Mutating a nanobody against ribosomal protein bS18

The target was the bacterial small ribosomal subunit protein bS18: MNKMPTTPRKEAPRGRAKSRTECKVCEHDLMLTYKQPDELKRYMNKLGKILPRRASRLCAKHQRQLSREVKRARKMALLPYEVEP

The starting nanobody, numbered sequentially along its chain, was: QVQLQESGGGLVQAGGSLRLSCAKSGRLSSNYSMGWFRQAPGKEREFVAAINWSTGRTNYADSVKGRFTILRDKGMNTAYLQMNSLEPEDTAVYYCAAPELLYGRVPTEIFWGQGTQVTVSS

A model of the two together, with the target as the first chain:
């Protein structure tokens, strides 16, 4: 289901809401959990950083969930912390 | 190649103690943690304890707080799990984990040891 407004989106700052069809977690009812770190790695770059929404293609809700679960996984030694280039 | 080698498991009576070791070899970075998980028969693997390698900050599962202590020795690239006041419910295969960025950038990997059995008899 597309939850975007019917009018064209305004030119807005980064972080505009994504439609459910665009957000893979919404579209496929995927689970973002620290218990499945391999799934979380899909949304991290080569330096161990969490991808921004533009790159992750997640809606705001699932981007917040991603951030929380990655940080949990780091504390539990399931994912690495970030490194400098 | 990063490799993890667990040791120190065994059979112990309830109330007893064991110390597990996890030695990490291969390429290392400073921005990782080492942790312990355990899996009893018929159960999901569960988190036990982890330590941030650079800061020494620790995290514990509620079920082991006050009884288990995780320690690190940077010179030996080894993490330890001191397990005191062991209970039969602590019986499980204990696994060491170390997530690592190979070559500092690519790829992100999670490394697991082969596991060591801990059996606590009543």

All structures and effects on binding here were computed, and none was tested by experiment.

1. We began with N52R + T108I. The binder's N52, in CDR2, only grazed target Y81, while T108, in CDR3, lay against target P80 and made a backbone hydrogen bond to target K41. Adding these mutations was predicted to make binding much weaker. The mutant had no reliable placement on the target, so there were no contacts to explain the loss, and we kept the starting nanobody as the working design.

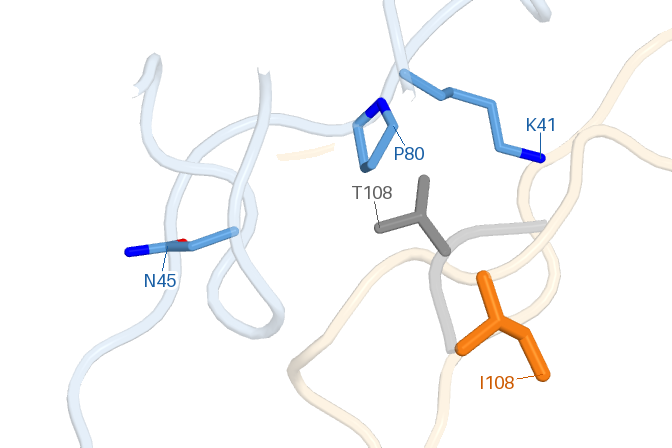
T108I laid onto the earlier pose near target K41, N45 and P80, with the old side chain gray, the new one orange and target residues blue. Only one of the repeated predictions is pictured each time, with dashes for its possible hydrogen bonds; only those that persist from model to model count as bonds in the text.

2. Next came P99D + G104D, both in CDR3. P99 nestled against the target's A77, L78, L79 and P80, whereas G104 had no lasting contact. Binding-wise, this mutant was severely impaired in the model, and its position was uncertain. A charge is costly to bury against such a nonpolar stretch, which made D99 a suspect, though D104 may have contributed.

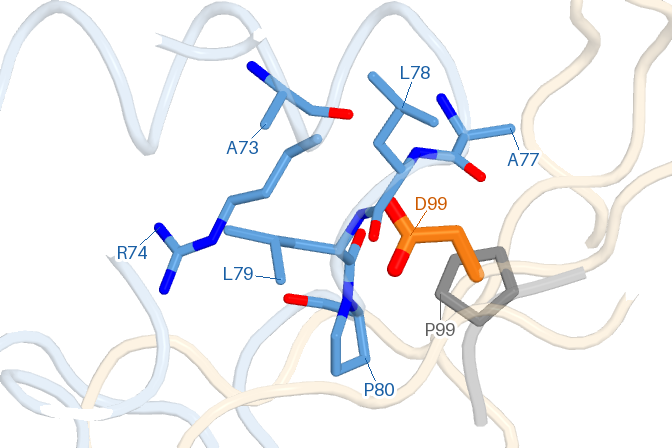
P99D overlaid on the earlier pose, with target A73, R74 and A77 through P80.

3. In N52I + R105N, both old residues were marginal: N52 brushed target Y81, and CDR3's R105 brushed target K46. For binding to the target, the pair was predicted to be detrimental. No trustworthy pose emerged, and losing such faint contacts did not obviously account for that.

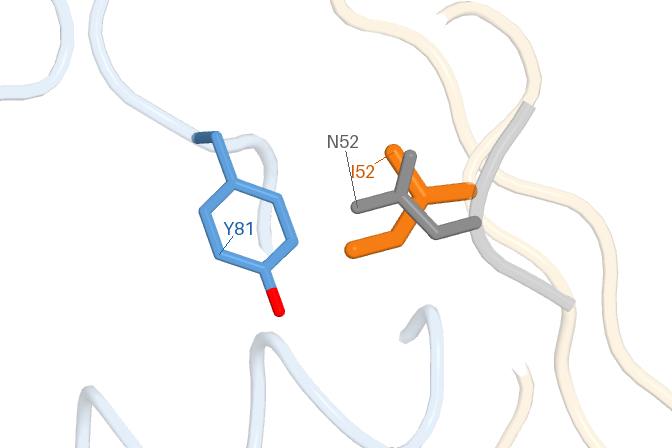
N52I beside target Y81.

4. We moved to CDR1 with N31D + S33H. N31 touched target E82 and V83 and hydrogen-bonded to the E82 backbone, and S33 sat just within reach of target R74, A77 and Y81. These mutations were expected to weaken binding greatly, leaving no dependable pose. Aspartate may have been repelled by the acidic E82, or histidine may have been too large for serine's place.

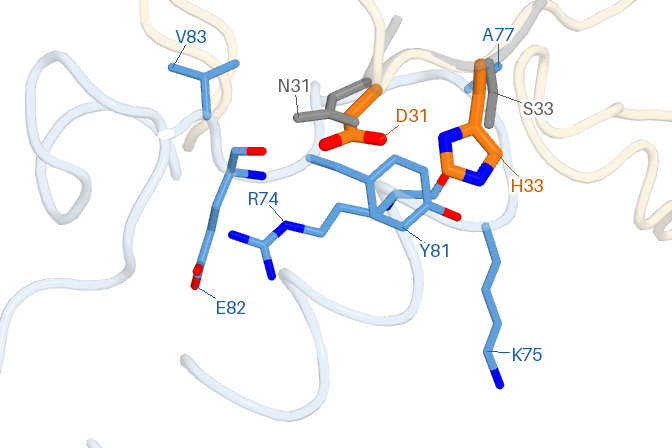
N31D + S33H laid onto the earlier pose, with target R74, K75, A77 and Y81 through V83.

5. S33Y + T108W put aromatic rings at the lightly touching S33 and at T108, the neighbor of target K41 and P80. Predicted binding was badly impaired, and the mutant could not be placed with confidence. Crowding was a plausible cause, but either ring could have been responsible.

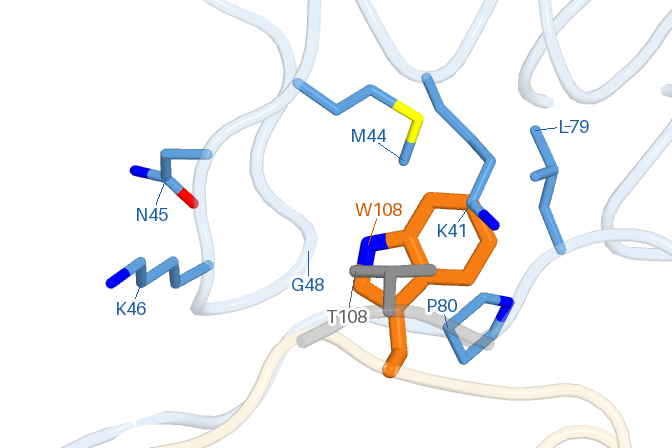
T108W among target K41, M44, N45, K46, G48, L79 and P80.

6. N52R + V106D changed two residues on the fringe, N52 near target Y81 and CDR3's V106 near target K46. The pair was computed to be beneficial and became the working design. R52 rested against Y81 and formed a salt bridge with target E84, D106 found no stable partner, and the binder's N31 lost its hydrogen bond to the E82 backbone. Arginine's reach and charge seemed to suit the target's acidic tail. Yet mutant 1 had also carried N52R, so its companion mutation evidently mattered.

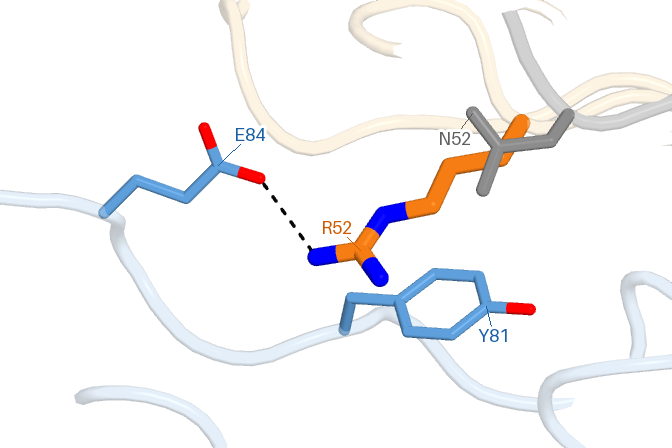
N52R with target Y81 and E84.

7. We then had N31H + R105K. In the new working design, N31 hydrogen-bonded to the backbone of target Y81, and R105 still skimmed target K46. Adding these mutations made no real difference to predicted binding, and they were not kept. H31 made a backbone-to-backbone bond with Y81 and touched target V83, while K105 had no persistent contact. Elsewhere, the binder's I110 lost target P37 and its W112 lost target L78, so gains and losses may have canceled.

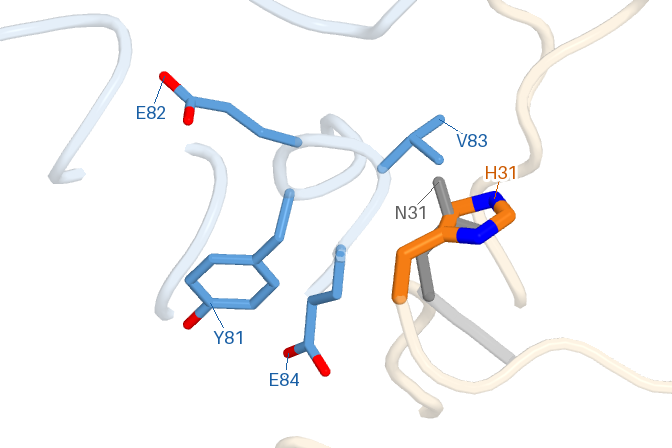
N31H alongside target Y81, E82, V83 and E84.

8. S33W + L101H replaced the small S33, near target R74, A77 and Y81, and CDR3's L101, which leaned on target L47, P80 and V83. Binding-wise, the model had this mutant heavily impaired, with no credible pose. Histidine is a more polar, less flexible shape than leucine for those nonpolar neighbors, and tryptophan may not have fitted at 33.

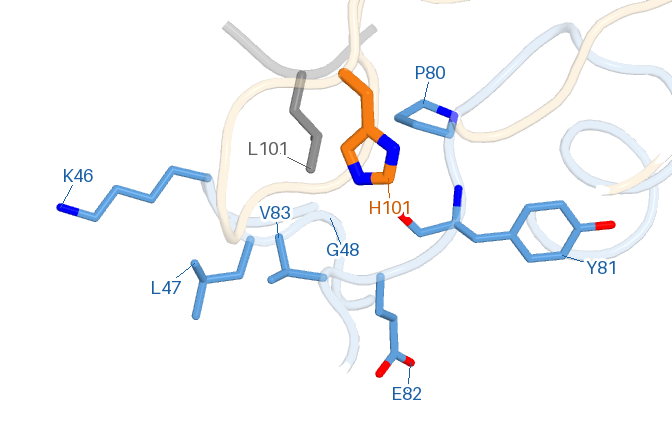
L101H overlaid on the earlier pose, with target K46 through G48 and P80 through V83.

9. N31K + Y103Q altered N31, with its bond to the target Y81 backbone, and CDR3's Y103, which had no regular partner. For binding, the pair was predicted to be about neutral, and the working design stood. K31 touched target V83 without that bond, Q103 stayed uninvolved, and the binder's S33 gained contact with target A77. The hydrogen bond from 31 therefore looked dispensable.

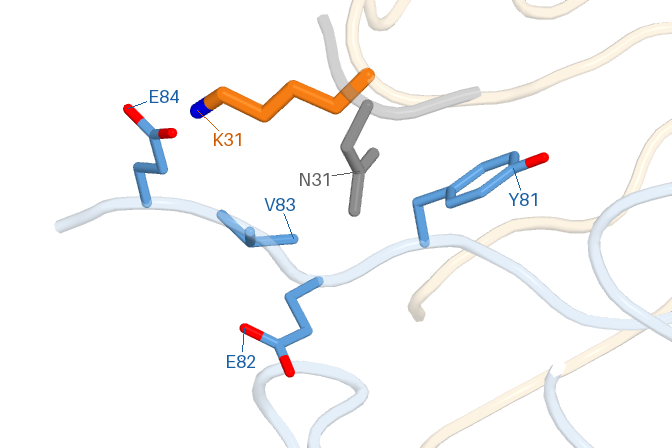
N31K next to target Y81 through E84.

10. In S33Y + I110L, the serine again bordered target R74, A77 and Y81, and CDR3's I110 lay against target P37 and L78. These mutations were expected to make binding far weaker, and the pose was unresolved. Because isoleucine to leucine is a modest change, suspicion fell on the tyrosine: every mutant with a ring at 33 had fared badly, although always with a second mutation.

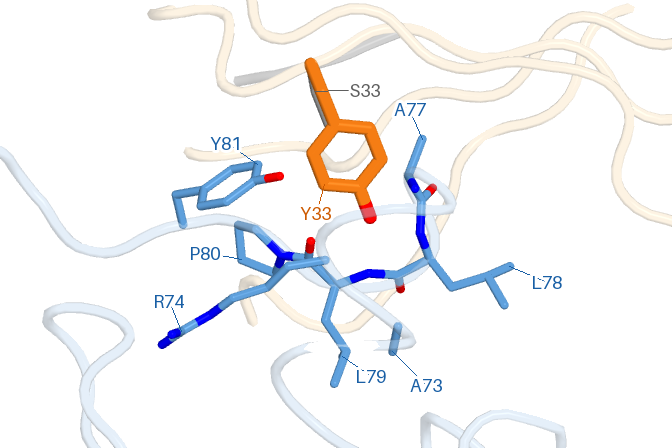
S33Y laid onto the earlier pose, with target A73, R74 and A77 through Y81.

11. N31S + R52F changed N31, bonded to the target Y81 backbone, and R52, which touched Y81 and paired with target E84. Modeled binding was sharply impaired, with no convincing placement. Since position 31 had accepted histidine and lysine, the likelier cause was phenylalanine, which could offer E84 no positive charge.

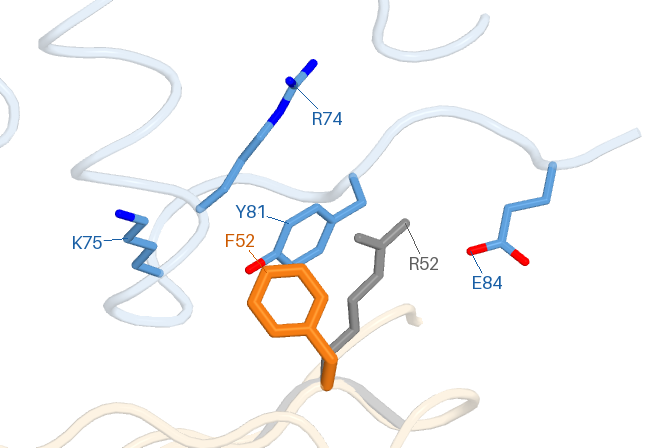
R52F overlaid on the earlier pose, with target R74, K75, Y81 and E84.

12. N31T + Y103S returned to N31, bonded to target Y81, and the unengaged Y103. The computed effect on binding was roughly neutral, so we carried neither forward. T31 made a backbone-to-backbone bond with Y81 and touched target Y81, E82 and V83. S103 remained without a partner, and the binder's I110 lost target P37. Both mutated positions appeared tolerant, and extra contact at 31 brought no net gain.

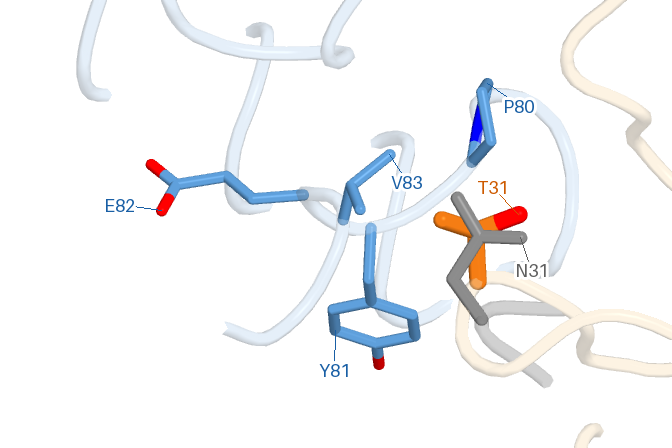
N31T with target P80 through V83.

13. N59F + P99L involved CDR2's N59, which rested on target K75, and P99, set against target A77 through P80. Adding them was predicted to weaken binding drastically, and no reliable complex formed. Leucine kept position 99 nonpolar, so proline's compact shape or its restraint on the loop may have been what counted. The larger F59 could also have interfered.

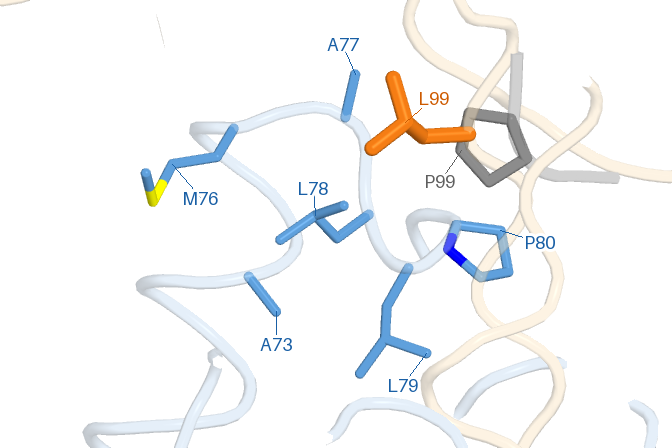
P99L laid onto the earlier pose, with target A73 and M76 through P80.

14. P99V + P107F replaced two CDR3 prolines, P99 on target A77 through P80 and P107 on target K41. Binding-wise, the mutant was predicted to be impaired. The pose shifted: V99 held only target L78, and F107 just grazed target D38 and K41. The binder's S33 and R52 gained hydrogen bonds to the backbones of target A77 and R74, respectively, and its E44 formed a salt bridge with target K35. But binder A50 lost target M76, L101 lost target L47, and T108 lost its bond to K41. The new polar links apparently could not repay the disrupted fit.

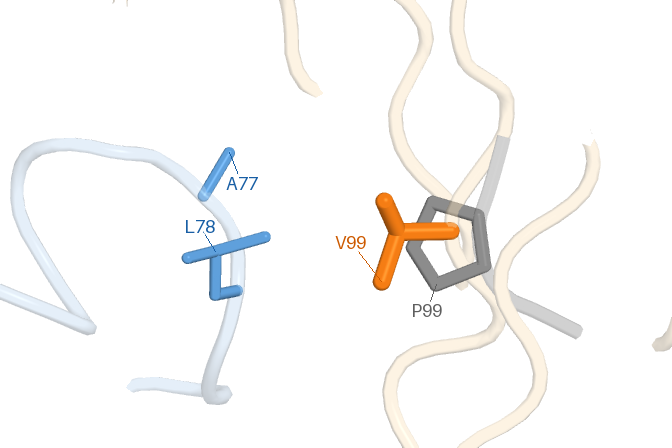
P99V with target A77 and L78, the old binder laid onto the new pose.

15. In S29L + T108I, CDR1's S29 had no consistent contact, and T108 touched target P80 and bonded through its backbone to target K41. For binding, the pair was predicted to be beneficial, and it became the working design. L29 stayed uninvolved, while I108 kept the backbone bond and lay against target K41, M44 and P80. Nearby, the binder's D106 gained a salt bridge with K41, and its P107 met target K46. Isoleucine branches like threonine but is more hydrophobic, which probably suited this patch. The contacts did not explain why it had fared so differently in mutant 1, which lacked L29 and D106.

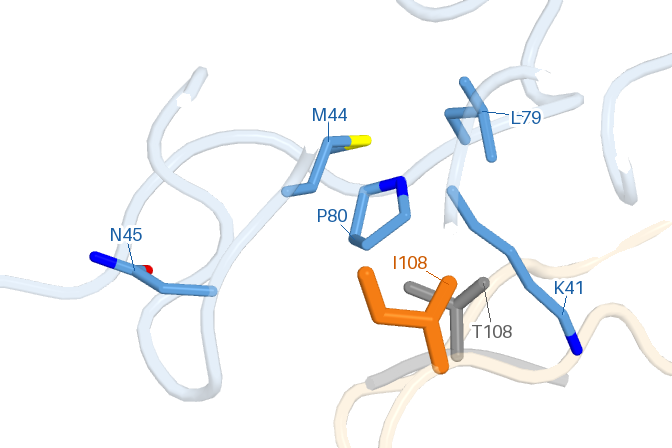
T108I among target K41, M44, N45, L79 and P80.

16. Y32D + I110L changed CDR1's Y32, lying against target P80 and Y81, and I110, now touching only target L78. Adding these mutations was expected to make binding tighter, and both joined the working design. D32 retained both neighbors and added a hydrogen bond to the Y81 backbone, while L110 kept L78. The new bond was a plausible source of the gain, though it was not tested alone. L110's presence here also pointed further toward S33Y as the trouble in mutant 10.

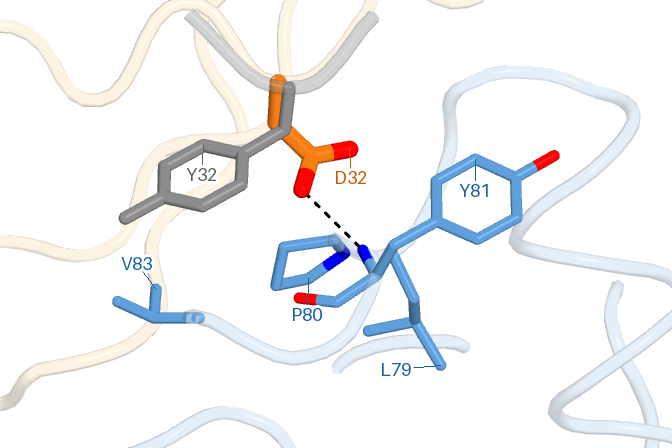
Y32D with target L79, P80, Y81 and V83.

17. A50Y + P99V replaced CDR2's A50, which sat against target M76, and P99, still on target A77 through P80. Predicted binding was greatly impaired, with no dependable pose, and the working design stayed. Tyrosine may have overfilled alanine's space, and valine again removed the proline ring.

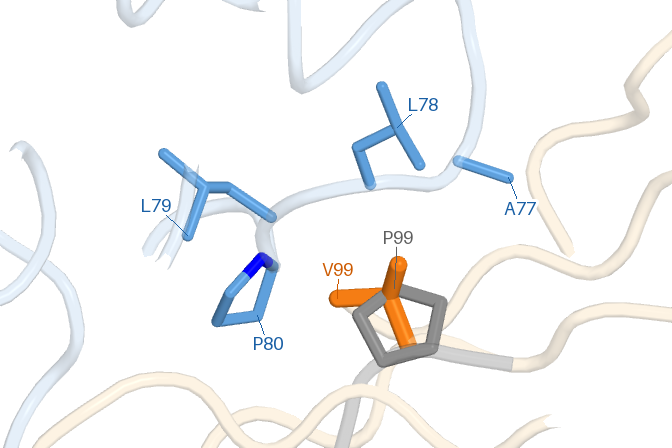
P99V overlaid on the earlier pose, with target A77 through P80.

The best design overall was mutant 16, carrying S29L + Y32D + N52R + V106D + T108I + I110L. It had a confidently modeled interface and was predicted to bind far better than the start: QVQLQESGGGLVQAGGSLRLSCAKSGRLLSNDSMGWFRQAPGKEREFVAAIRWSTGRTNYADSVKGRFTILRDKGMNTAYLQMNSLEPEDTAVYYCAAPELLYGRDPIELFWGQGTQVTVSS

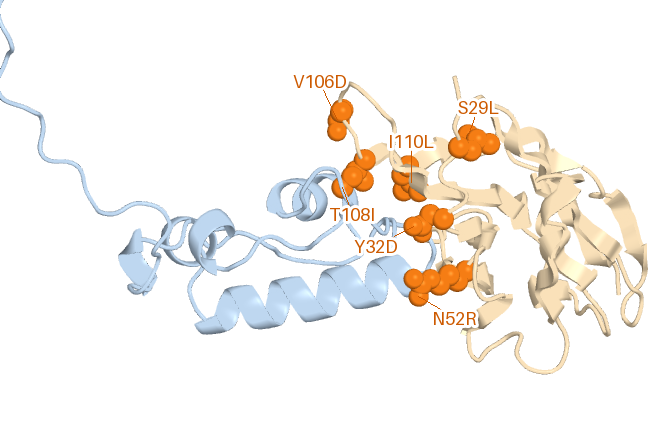
The final complex, with the target pale blue, the binder pale orange and the mutated side chains as orange spheres.

So what did this target want? The predictions favored a close, largely nonpolar fit around its M76 through P80. On the binder, P99 spanned target A77 through P80, framework F37 and W112 joined L110 around target L78, and framework F47 and the small A50 met target M76. L101 covered target L47, G48, P80 and V83, P107 touched target K46, and the medium-sized, hydrophobic I108 reached target K41, M44 and P80.

Around that core, the models favored hydrogen bonds to the target's backbone, from D32 to Y81, N59 to K75 and the backbone of I108 to K41. Arginine was the preferred residue at 52, against target Y81, although neither its salt bridge nor that of D106 persisted in the final model. Binder positions 31 and 103 accepted several polar residues without benefit.

The predictions argued most consistently against replacing P99 or putting a ring at 33, and more tentatively against aromatics at 50, 52, 59, 107 and 108 or histidine at 101. Every mutant carried two mutations, so these preferences remained inferences, and N52R and T108I showed how much a residue's predicted value could depend on the rest of the binder.